# Shaping an antibody interface against an XRE family regulator

The starting design is an antibody Fv that sits across a largely helical face of an XRE family transcriptional regulator from Actinomycetes. Its heavy chain (HC) and light chain (LC) both make contact. All structures and effects on binding here are computational judgments from a structure prediction model, not measurements.

Target: MRRVREQHGVDRRQLADRIGRHISSIQRWEYGHKTPLLGTIGEIADALGVDYTELITRTDKAGGVE

Starting design: VH: EVQLQQSGAELVRAGSSVKMSCKASGYTFTYYAMNWVKQRPGQGLEWIGYIFTDNGNTKYNEKFKGKTTLTVDKSSSTAYMQLRSLTSEDSAVYFCARKPTGGGGPAFAYWGQGTTLTVSS VL: DIQMTQTTSSLSASLGDRVTISCRASQDVIIFLNWYQQKPDGTVSLLIYYISNLASGVPSRFSGSGSGTDYSLTISNLEQEDIATYFCQQTVKYPRTFGGGTKLEIK

In silico complex, binder last:
């Protein structure tokens, strides 16, 4: 998530504003303290202008939600 | 209340350009990208692209790159779409659309009423 | 690009009927499948997002289902106001793409 966000020139504050969340939520997700739900990942992808799969590794999603 | 008010119908000659508008109200304009959608008569919907209203960055469907320019005016909360080098293939209804407030994902929850463009020879 | 296919372009049904509209994606769209209603006057509104969640103000007679590449919109107890064209849409990838639409008429 951090790598893709930074590659697209979006800081944490911009992302927070675009998805209507507190900046601390972005920080918790990027530090690995909390895993966002599938719907939230889709909102982040939309706010970054990227495909959903760019935020998800294949091993994280192989065979669905574990 | 979220509202997207689009500019009126246009009748223009082939080869010219047109610029249509989508005026937003009832929300913080810079928090939401504006999407644009084309509908030809009797046909389905095509996503044209969007513009991030906070910084003006755009993403286009490749089919519309070169044809379309998206811009915004933050001071008037208005998004614009310009179409250039018009042909009869550009005759359609054009919509602006915005995602849901909150956690509804990347769906298009709010739609303008549409602007009808007719391109004459 | 992900192709969205609605093979039925029009349907006729009677008031009170249960109607199912199908949509097929060329690739798995995960949960990012939406449905829209376009009234005869051209007005477009969101009906369903994330496959099965009703948008605000949408009657409970509408429901969505499906997974992978196969999705359905169901209208139970069809009403006169349900005369419209219905479009599916994927939002998993860019470009965002729509099905060709299914026009619903009352007999």
């Amino acid at each position: 998530m951090r790598r893709v966000r930074e590659q697209h020139g979006v800081d944490r504050r911009q992302l927070a504003d675009r998805i209507g969340r507190h900046i601390s939520s972005i920080q918790r997700w990027e530090y690995g303290h909390k895993t966002p739900l599938l719907g939230t990942i889709g909102e982040i992808a939309d706010a970054l202008g990227v495909d959903y799969t760019e935020l998800i590794t294949r091993t994280d999603k192989a065979g669905g939600v574990e | 209340e979220v509202q997207l008010q689009q500019s009126g119908a246009e009748l223009v000659r082939a080869g010219s350009s047109v610029k249509m508008s989508c005026k937003a109200s009832g929300y913080t304009f810079t928090y939401y990208a504006m999407n644009w959608v084309k509908q030809r008569p009797g046909q389905g919907l095509e996503w044209i692209g969007y513009i991030f209203t906070d910084n003006g960055n755009t993403k286009y469907n490749e089919k519309f790159k070169g044809k379309t320019t998206l811009t915004v005016d933050k001071s008037s909360s208005t998004a614009y779409m310009q179409l250039r080098s018009l042909t009869s293939e550009d005759s359609a209804v054009y919509f602006c659309a915005r995602k849901p407030t909150g956690g509804g994902g990347p769906a298009f929850a709010y739609w303008g009423q549409g602007t009808t463009l007719t391109v004459s020879s | 690009d992900i192709q969205m296919t609605q093979t039925t372009s029009s349907l006729s049904a009677s008031l009170g009927d249960r109607v199912t509209i199908s949509c097929r994606a060329s690739q798995d769209v995960i949960i990012f499948l939406n449905w829209y209603q376009q009234k005869p006057d051209g007005t477009v509104s969101l009906l369903i997002y994330y496959i099965s969640n009703l948008a605000s103000g949408v009657p409970s007679r509408f429901s969505g289902s499906g997974s992978g590449t196969d999705y359905s919109l169901t209208i139970s107890n069809l009403e006169q106001e349900d005369i419209a064209t219905y479009f599916c849409q994927q939002t998993v990838k860019y470009p965002r793409t729509f099905g060709g639409g299914t026009k619903l008429e009352i007999k």

Numbering is sequential along each chain. The HC loops gather around target D17, R18 and the D46 to G49 stretch, while the LC covers a patch running from target L38 to Y52. Salt bridges join HC D54 to target R18 and LC R96 to target D46. Each step is compared with the reference, the best design so far.

## LC CDR3 and the charged contacts

Problem 1. LC V92 packs against target Y52, and their backbones share a hydrogen bond. LC Y94 hydrogen-bonds to target D46 and D51 and rests on G49 and V50. What do V92G and Y94I do together?

Solution. Predicted binding is much stronger, and both substitutions enter the reference. LC G92 keeps the backbone bond, and I94 keeps the tyrosine's contacts except with target D46, which HC Y50 now engages. HC F52 also reaches target G49. Smaller side chains may let the Fv settle closer, though neither substitution can be credited separately.

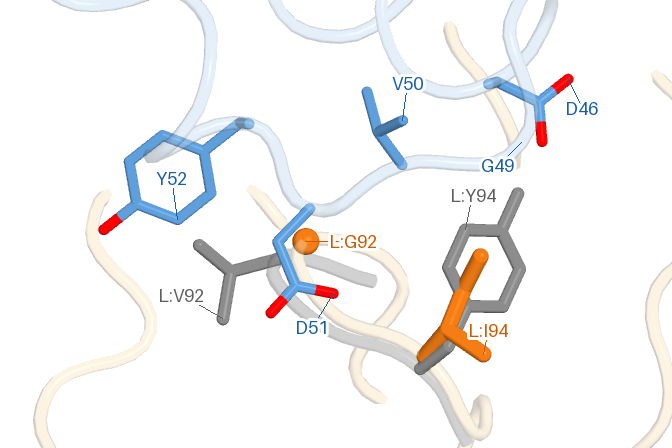
LC Y94I and V92G beside target D46, G49, V50, D51 and Y52, with old side chains gray, new ones orange and target residues blue. Dashes in these pictures mark polar contacts in a single prediction; the text counts only contacts that most of the models share.

Problem 2. HC D54 forms the salt bridge with target R18. What follows from D54N?

Solution. Predicted affinity decreases sharply, and the reference stands. The variant cannot be placed reliably on the target. Asparagine is similar in size but neutral, so the charge probably matters.

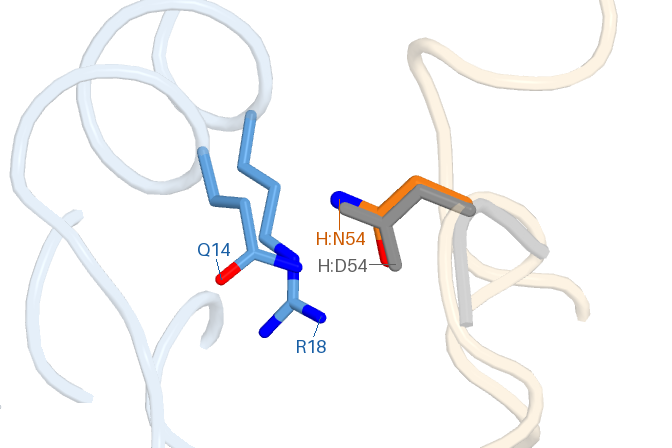
HC D54N, overlaid on the reference pose, with target Q14 and R18.

Problem 3. HC P106 lies against target D46. How does P106K fare?

Solution. It is a far poorer predicted binder and is dropped. No dependable pose emerges. Although lysine could pair with an acid, this spot may need proline's compact, rigid ring.

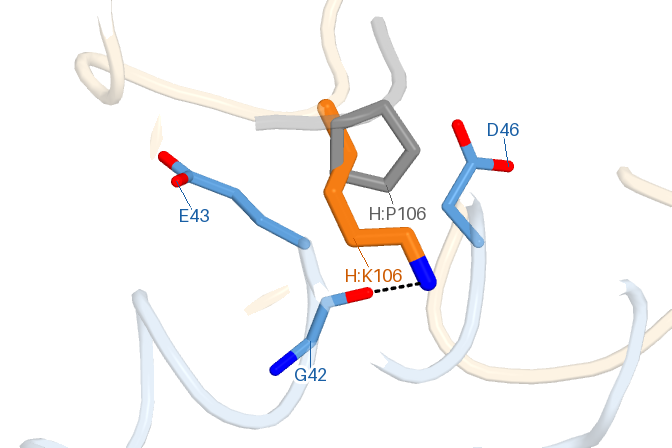
HC P106K with target G42, E43 and D46.

Problem 4. LC G92 meets target Y52 backbone to backbone. What is the effect of G92F?

Solution. The modelled interface deteriorates greatly, so glycine stays. The new ring packs against target Y52, but the backbone bond disappears, as does packing of LC I30 and K93 on that tyrosine and of LC F32 on target L38. New hydrogen bonds to target E43 do not compensate. The bulk seems to displace its neighbours.

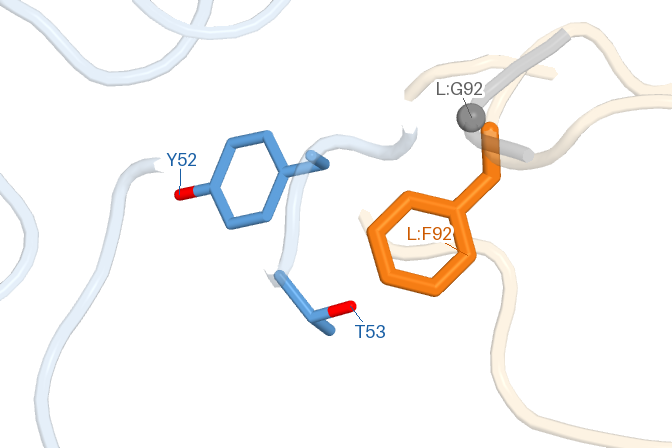
LC G92F with target Y52 and T53.

## Around the target's G49 loop

Problem 5. HC Y50 bonds to the backbone of target D46 and packs against D46 and G49, while HC P106 also touches that aspartate. What happens with Y50D and P106Y?

Solution. The pair is expected to hurt badly and is discarded. The pose becomes uncertain. Charge repulsion near target D46 or crowding by the new tyrosine could each be responsible.

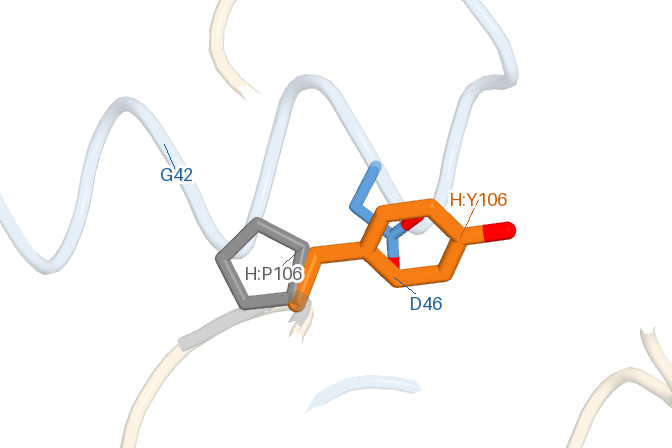
HC P106Y with target G42 and D46.

Problem 6. HC F52 nestles against target R18, A47 and G49, and HC G105 grazes target E43. What comes of F52Y with G105T?

Solution. Predicted binding is much weaker, and neither is kept. HC Y52 loses the target G49 contact, while HC T105 stays peripheral. HC Y50 gains a bond to the target G49 backbone but stops packing on D46. The added hydroxyl may fit poorly, or threonine may restrict its loop.

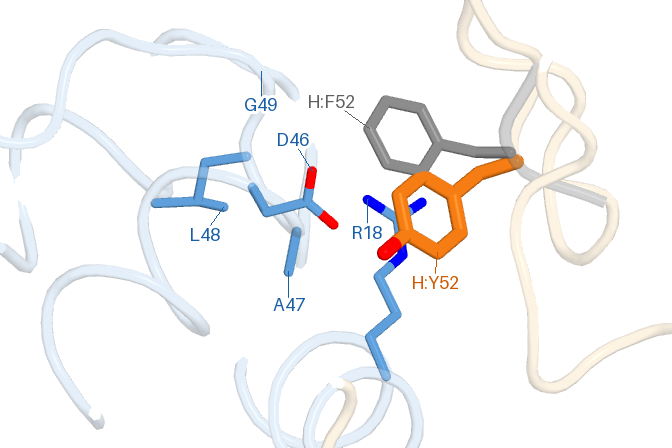
HC F52Y with target R18, D46, A47, L48 and G49.

Problem 7. HC K59 lies against target G49 and bonds to its backbone. Does K59T matter?

Solution. Predicted affinity is essentially unchanged, and the reference keeps lysine. Threonine hardly reaches target G49, while HC F52 picks up target L48. The lysine's bond appears dispensable.

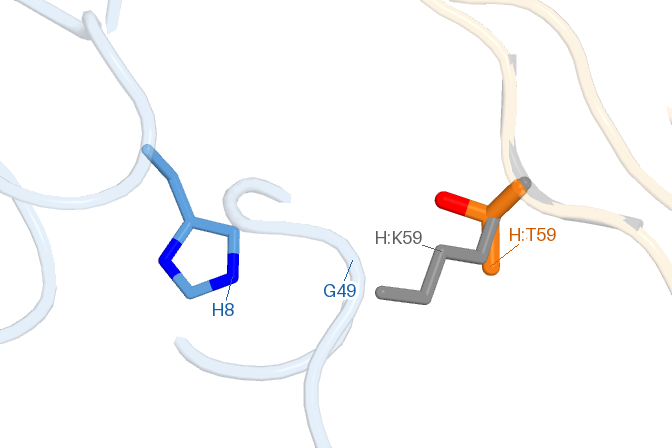
HC K59T with target H8 and G49.

Problem 8. LC I30 packs against target L38 and Y52. LC I94 covers target G49 and V50, and its backbone bonds to D51. How do I30M and I94A fare?

Solution. The modelled interface deteriorates, so both are set aside. Methionine retains both partners. Alanine keeps only the backbone bond, and HC Y50 also comes away from target G49. Lost packing is a plausible cause, though methionine may contribute.

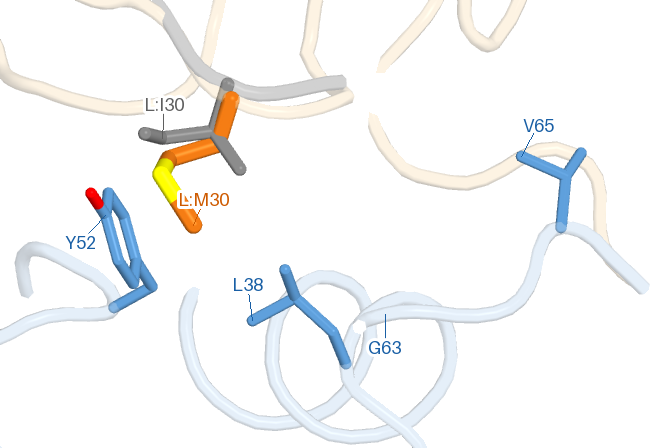
LC I30M with target L38, Y52, G63 and V65.

## The target's R18 region and the LC flank

Problem 9. HC N57 brushes target H8, and HC P106 rests on target D46. What do N57Y and P106G bring?

Solution. Predicted affinity decreases steeply, and the reference holds. There is no trustworthy pose to inspect. Glycine may loosen a loop that proline braces, but the tyrosine's effect cannot be separated out.

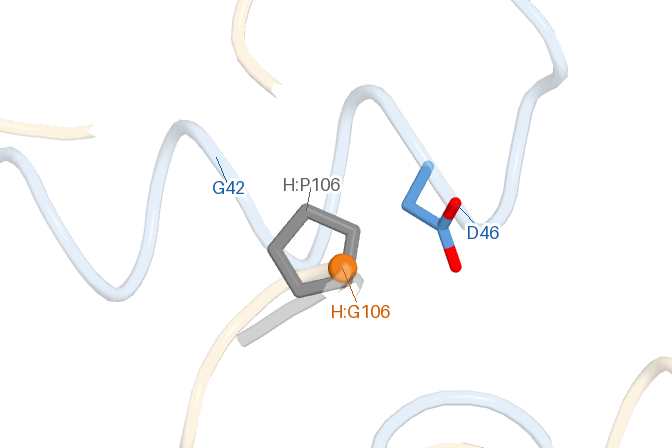
HC P106G with target G42 and D46.

Problem 10. HC D54 pairs with the side chain of target R18, and HC K99 bonds to its backbone. What happens with D54E and K99R?

Solution. The variant is a much poorer predicted binder and is not kept. Its placement is unresolved. Both charges are preserved, which suggests that length or shape matters at one or both positions.

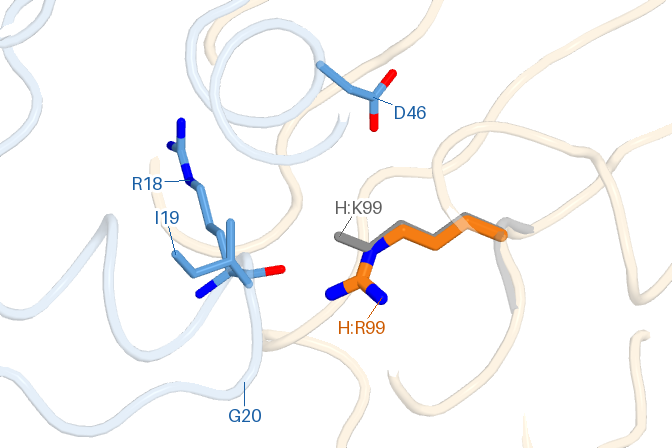
HC K99R, overlaid on the reference pose, with target R18, I19, G20 and D46.

Problem 11. HC N55 hydrogen-bonds to target R18, and LC Y50 to the backbone of target G39. What results from HC N55Y with LC Y50V?

Solution. Predicted binding is weaker, so both are dropped. The new tyrosine leans on target Q14, and valine finds no lasting contact. Either lost hydrogen bond could account for the decline.

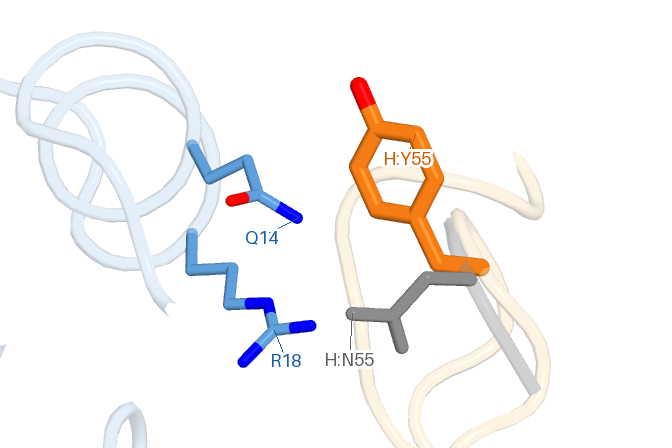
HC N55Y with target Q14 and R18.

Problem 12. HC F52 contacts target R18, A47 and G49, while LC F32 contacts target L38, G42 and Y52. How do HC F52W and LC F32V perform?

Solution. They are expected to hurt severely and are left behind. The model settles on no convincing pose. Tryptophan may overfill one site, valine may underfill the other, or both.

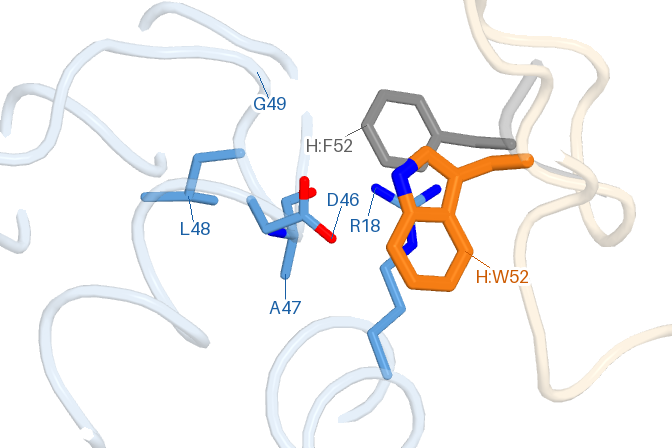
HC F52W with target R18, D46, A47, L48 and G49.

Problem 13. LC I30 sits against target L38 and Y52. What does I30V do?

Solution. Predicted affinity increases, and LC V30 joins the reference. Valine touches the same residues, so the contacts do not explain the gain. A shorter branched side chain may simply fit more easily.

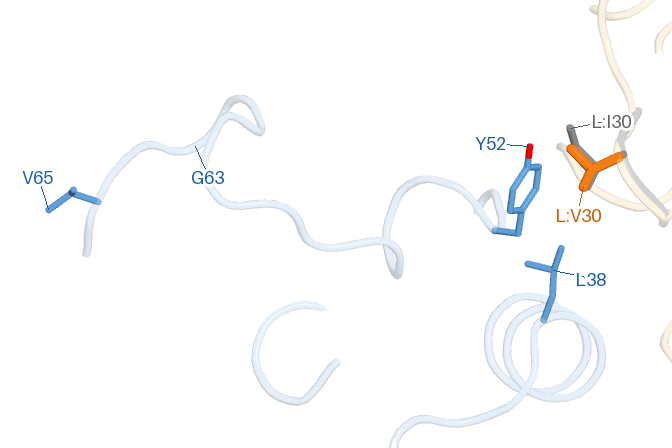
LC I30V with target L38, Y52, G63 and V65.

Problem 14. HC K99 bonds to the backbone of target R18. What does K99R do alone?

Solution. Predicted binding stays about level, and the reference is unchanged. Arginine makes the same bond. This tolerance points to HC D54E, or the combination, as the likely trouble in step 10.

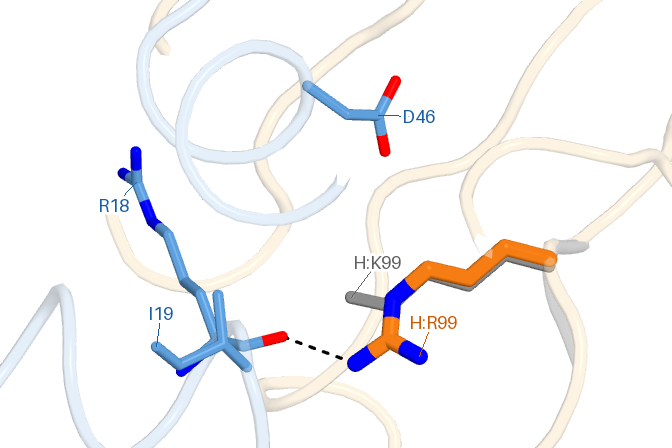
HC K99R with target R18, I19 and D46.

Problem 15. HC F52 still lies on target R18, A47 and G49, and LC F32 on target L38, G42 and Y52. What about HC F52L with LC F32W?

Solution. The modelled interface deteriorates markedly, and both phenylalanines stay. No reliable pose is found. Together with step 12, this suggests that at least one of these sites is particular about shape.

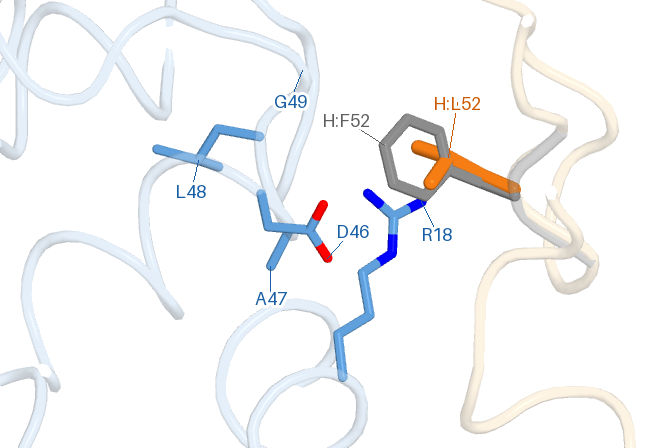
HC F52L, overlaid on the reference pose, with target R18, D46, A47, L48 and G49.

## HC loops at the rim

Problem 16. HC G104 skims target E43. What is the effect of G104L?

Solution. It is a comparable predicted binder and is not adopted. The backbones of HC L104 and G105 now bond to target E43, so such bonds apparently do not guarantee a gain.

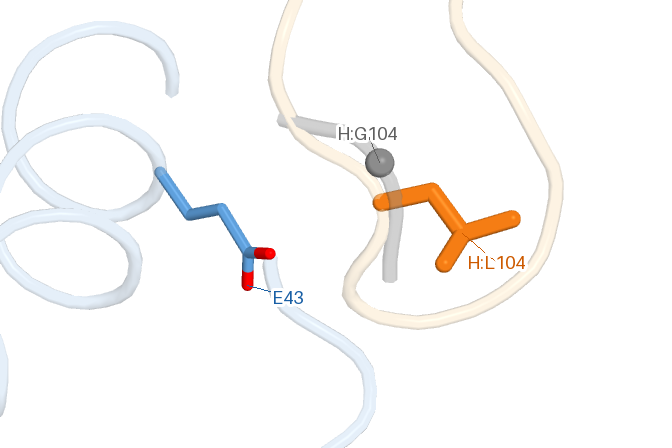
HC G104L with target E43.

Problem 17. HC N57 makes glancing contact with target H8. How does N57S fare?

Solution. Predicted affinity hardly moves, and asparagine stays. Serine only brushes target R18, so neither small polar residue seems to contribute much.

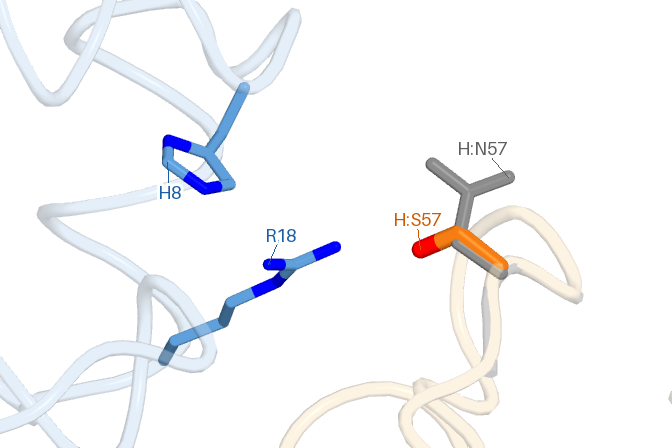
HC N57S with target H8 and R18.

Problem 18. HC K99 bonds to the target R18 backbone, and HC G102 scarcely reaches target E43. What do K99R and G102P do together?

Solution. The modelled interface improves, and both are carried forward. Arginine keeps the bond, proline packs against target I19, and the backbones of HC G103, G104 and G105 bond to target E43. Since K99R alone is neutral, proline probably supplies the gain, perhaps in concert with arginine, by adding packing and steadying the loop.

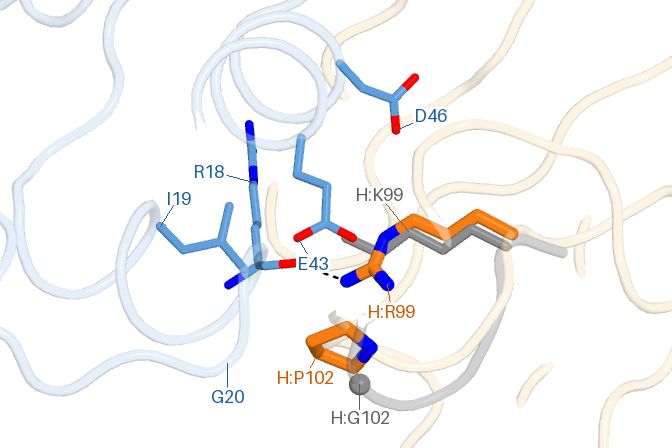
HC K99R and G102P with target R18, I19, G20, E43 and D46.

## The whole interface

The best design carries LC I30V, V92G and Y94I with HC K99R and G102P. It is a far better predicted binder than the start, although confidence in its modelled interface is moderate.

Final design: VH: EVQLQQSGAELVRAGSSVKMSCKASGYTFTYYAMNWVKQRPGQGLEWIGYIFTDNGNTKYNEKFKGKTTLTVDKSSSTAYMQLRSLTSEDSAVYFCARRPTPGGGPAFAYWGQGTTLTVSS VL: DIQMTQTTSSLSASLGDRVTISCRASQDVVIFLNWYQQKPDGTVSLLIYYISNLASGVPSRFSGSGSGTDYSLTISNLEQEDIATYFCQQTGKIPRTFGGGTKLEIK

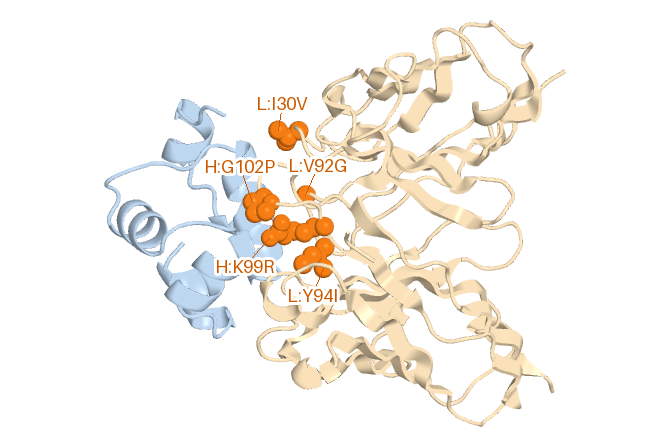
The final complex, with the target pale blue, the binder pale orange and side chains that differ from the start as orange spheres.

Around target R18 and I19, the predictions favor aspartate at HC 54, phenylalanine at HC 52, and proline at HC 102 alongside arginine at HC 99. At target D46, they favor keeping HC Y50 and P106 beside the LC R96 salt bridge, which is itself untested. Across target L38 and G49 to Y52, they favor compact hydrophobic packing from LC V30, F32 and I94, with glycine at LC 92 letting the backbones meet. HC 57, 59 and 104 tolerate serine, threonine and leucine respectively.

The predictions argue against neutralizing HC D54, placing a large ring at LC 92 or replacing HC P106. On the less certain evidence of paired substitutions, they also discourage resizing HC F52 and LC F32, trimming LC I94, and giving up the hydrogen bonds of HC N55 and LC Y50.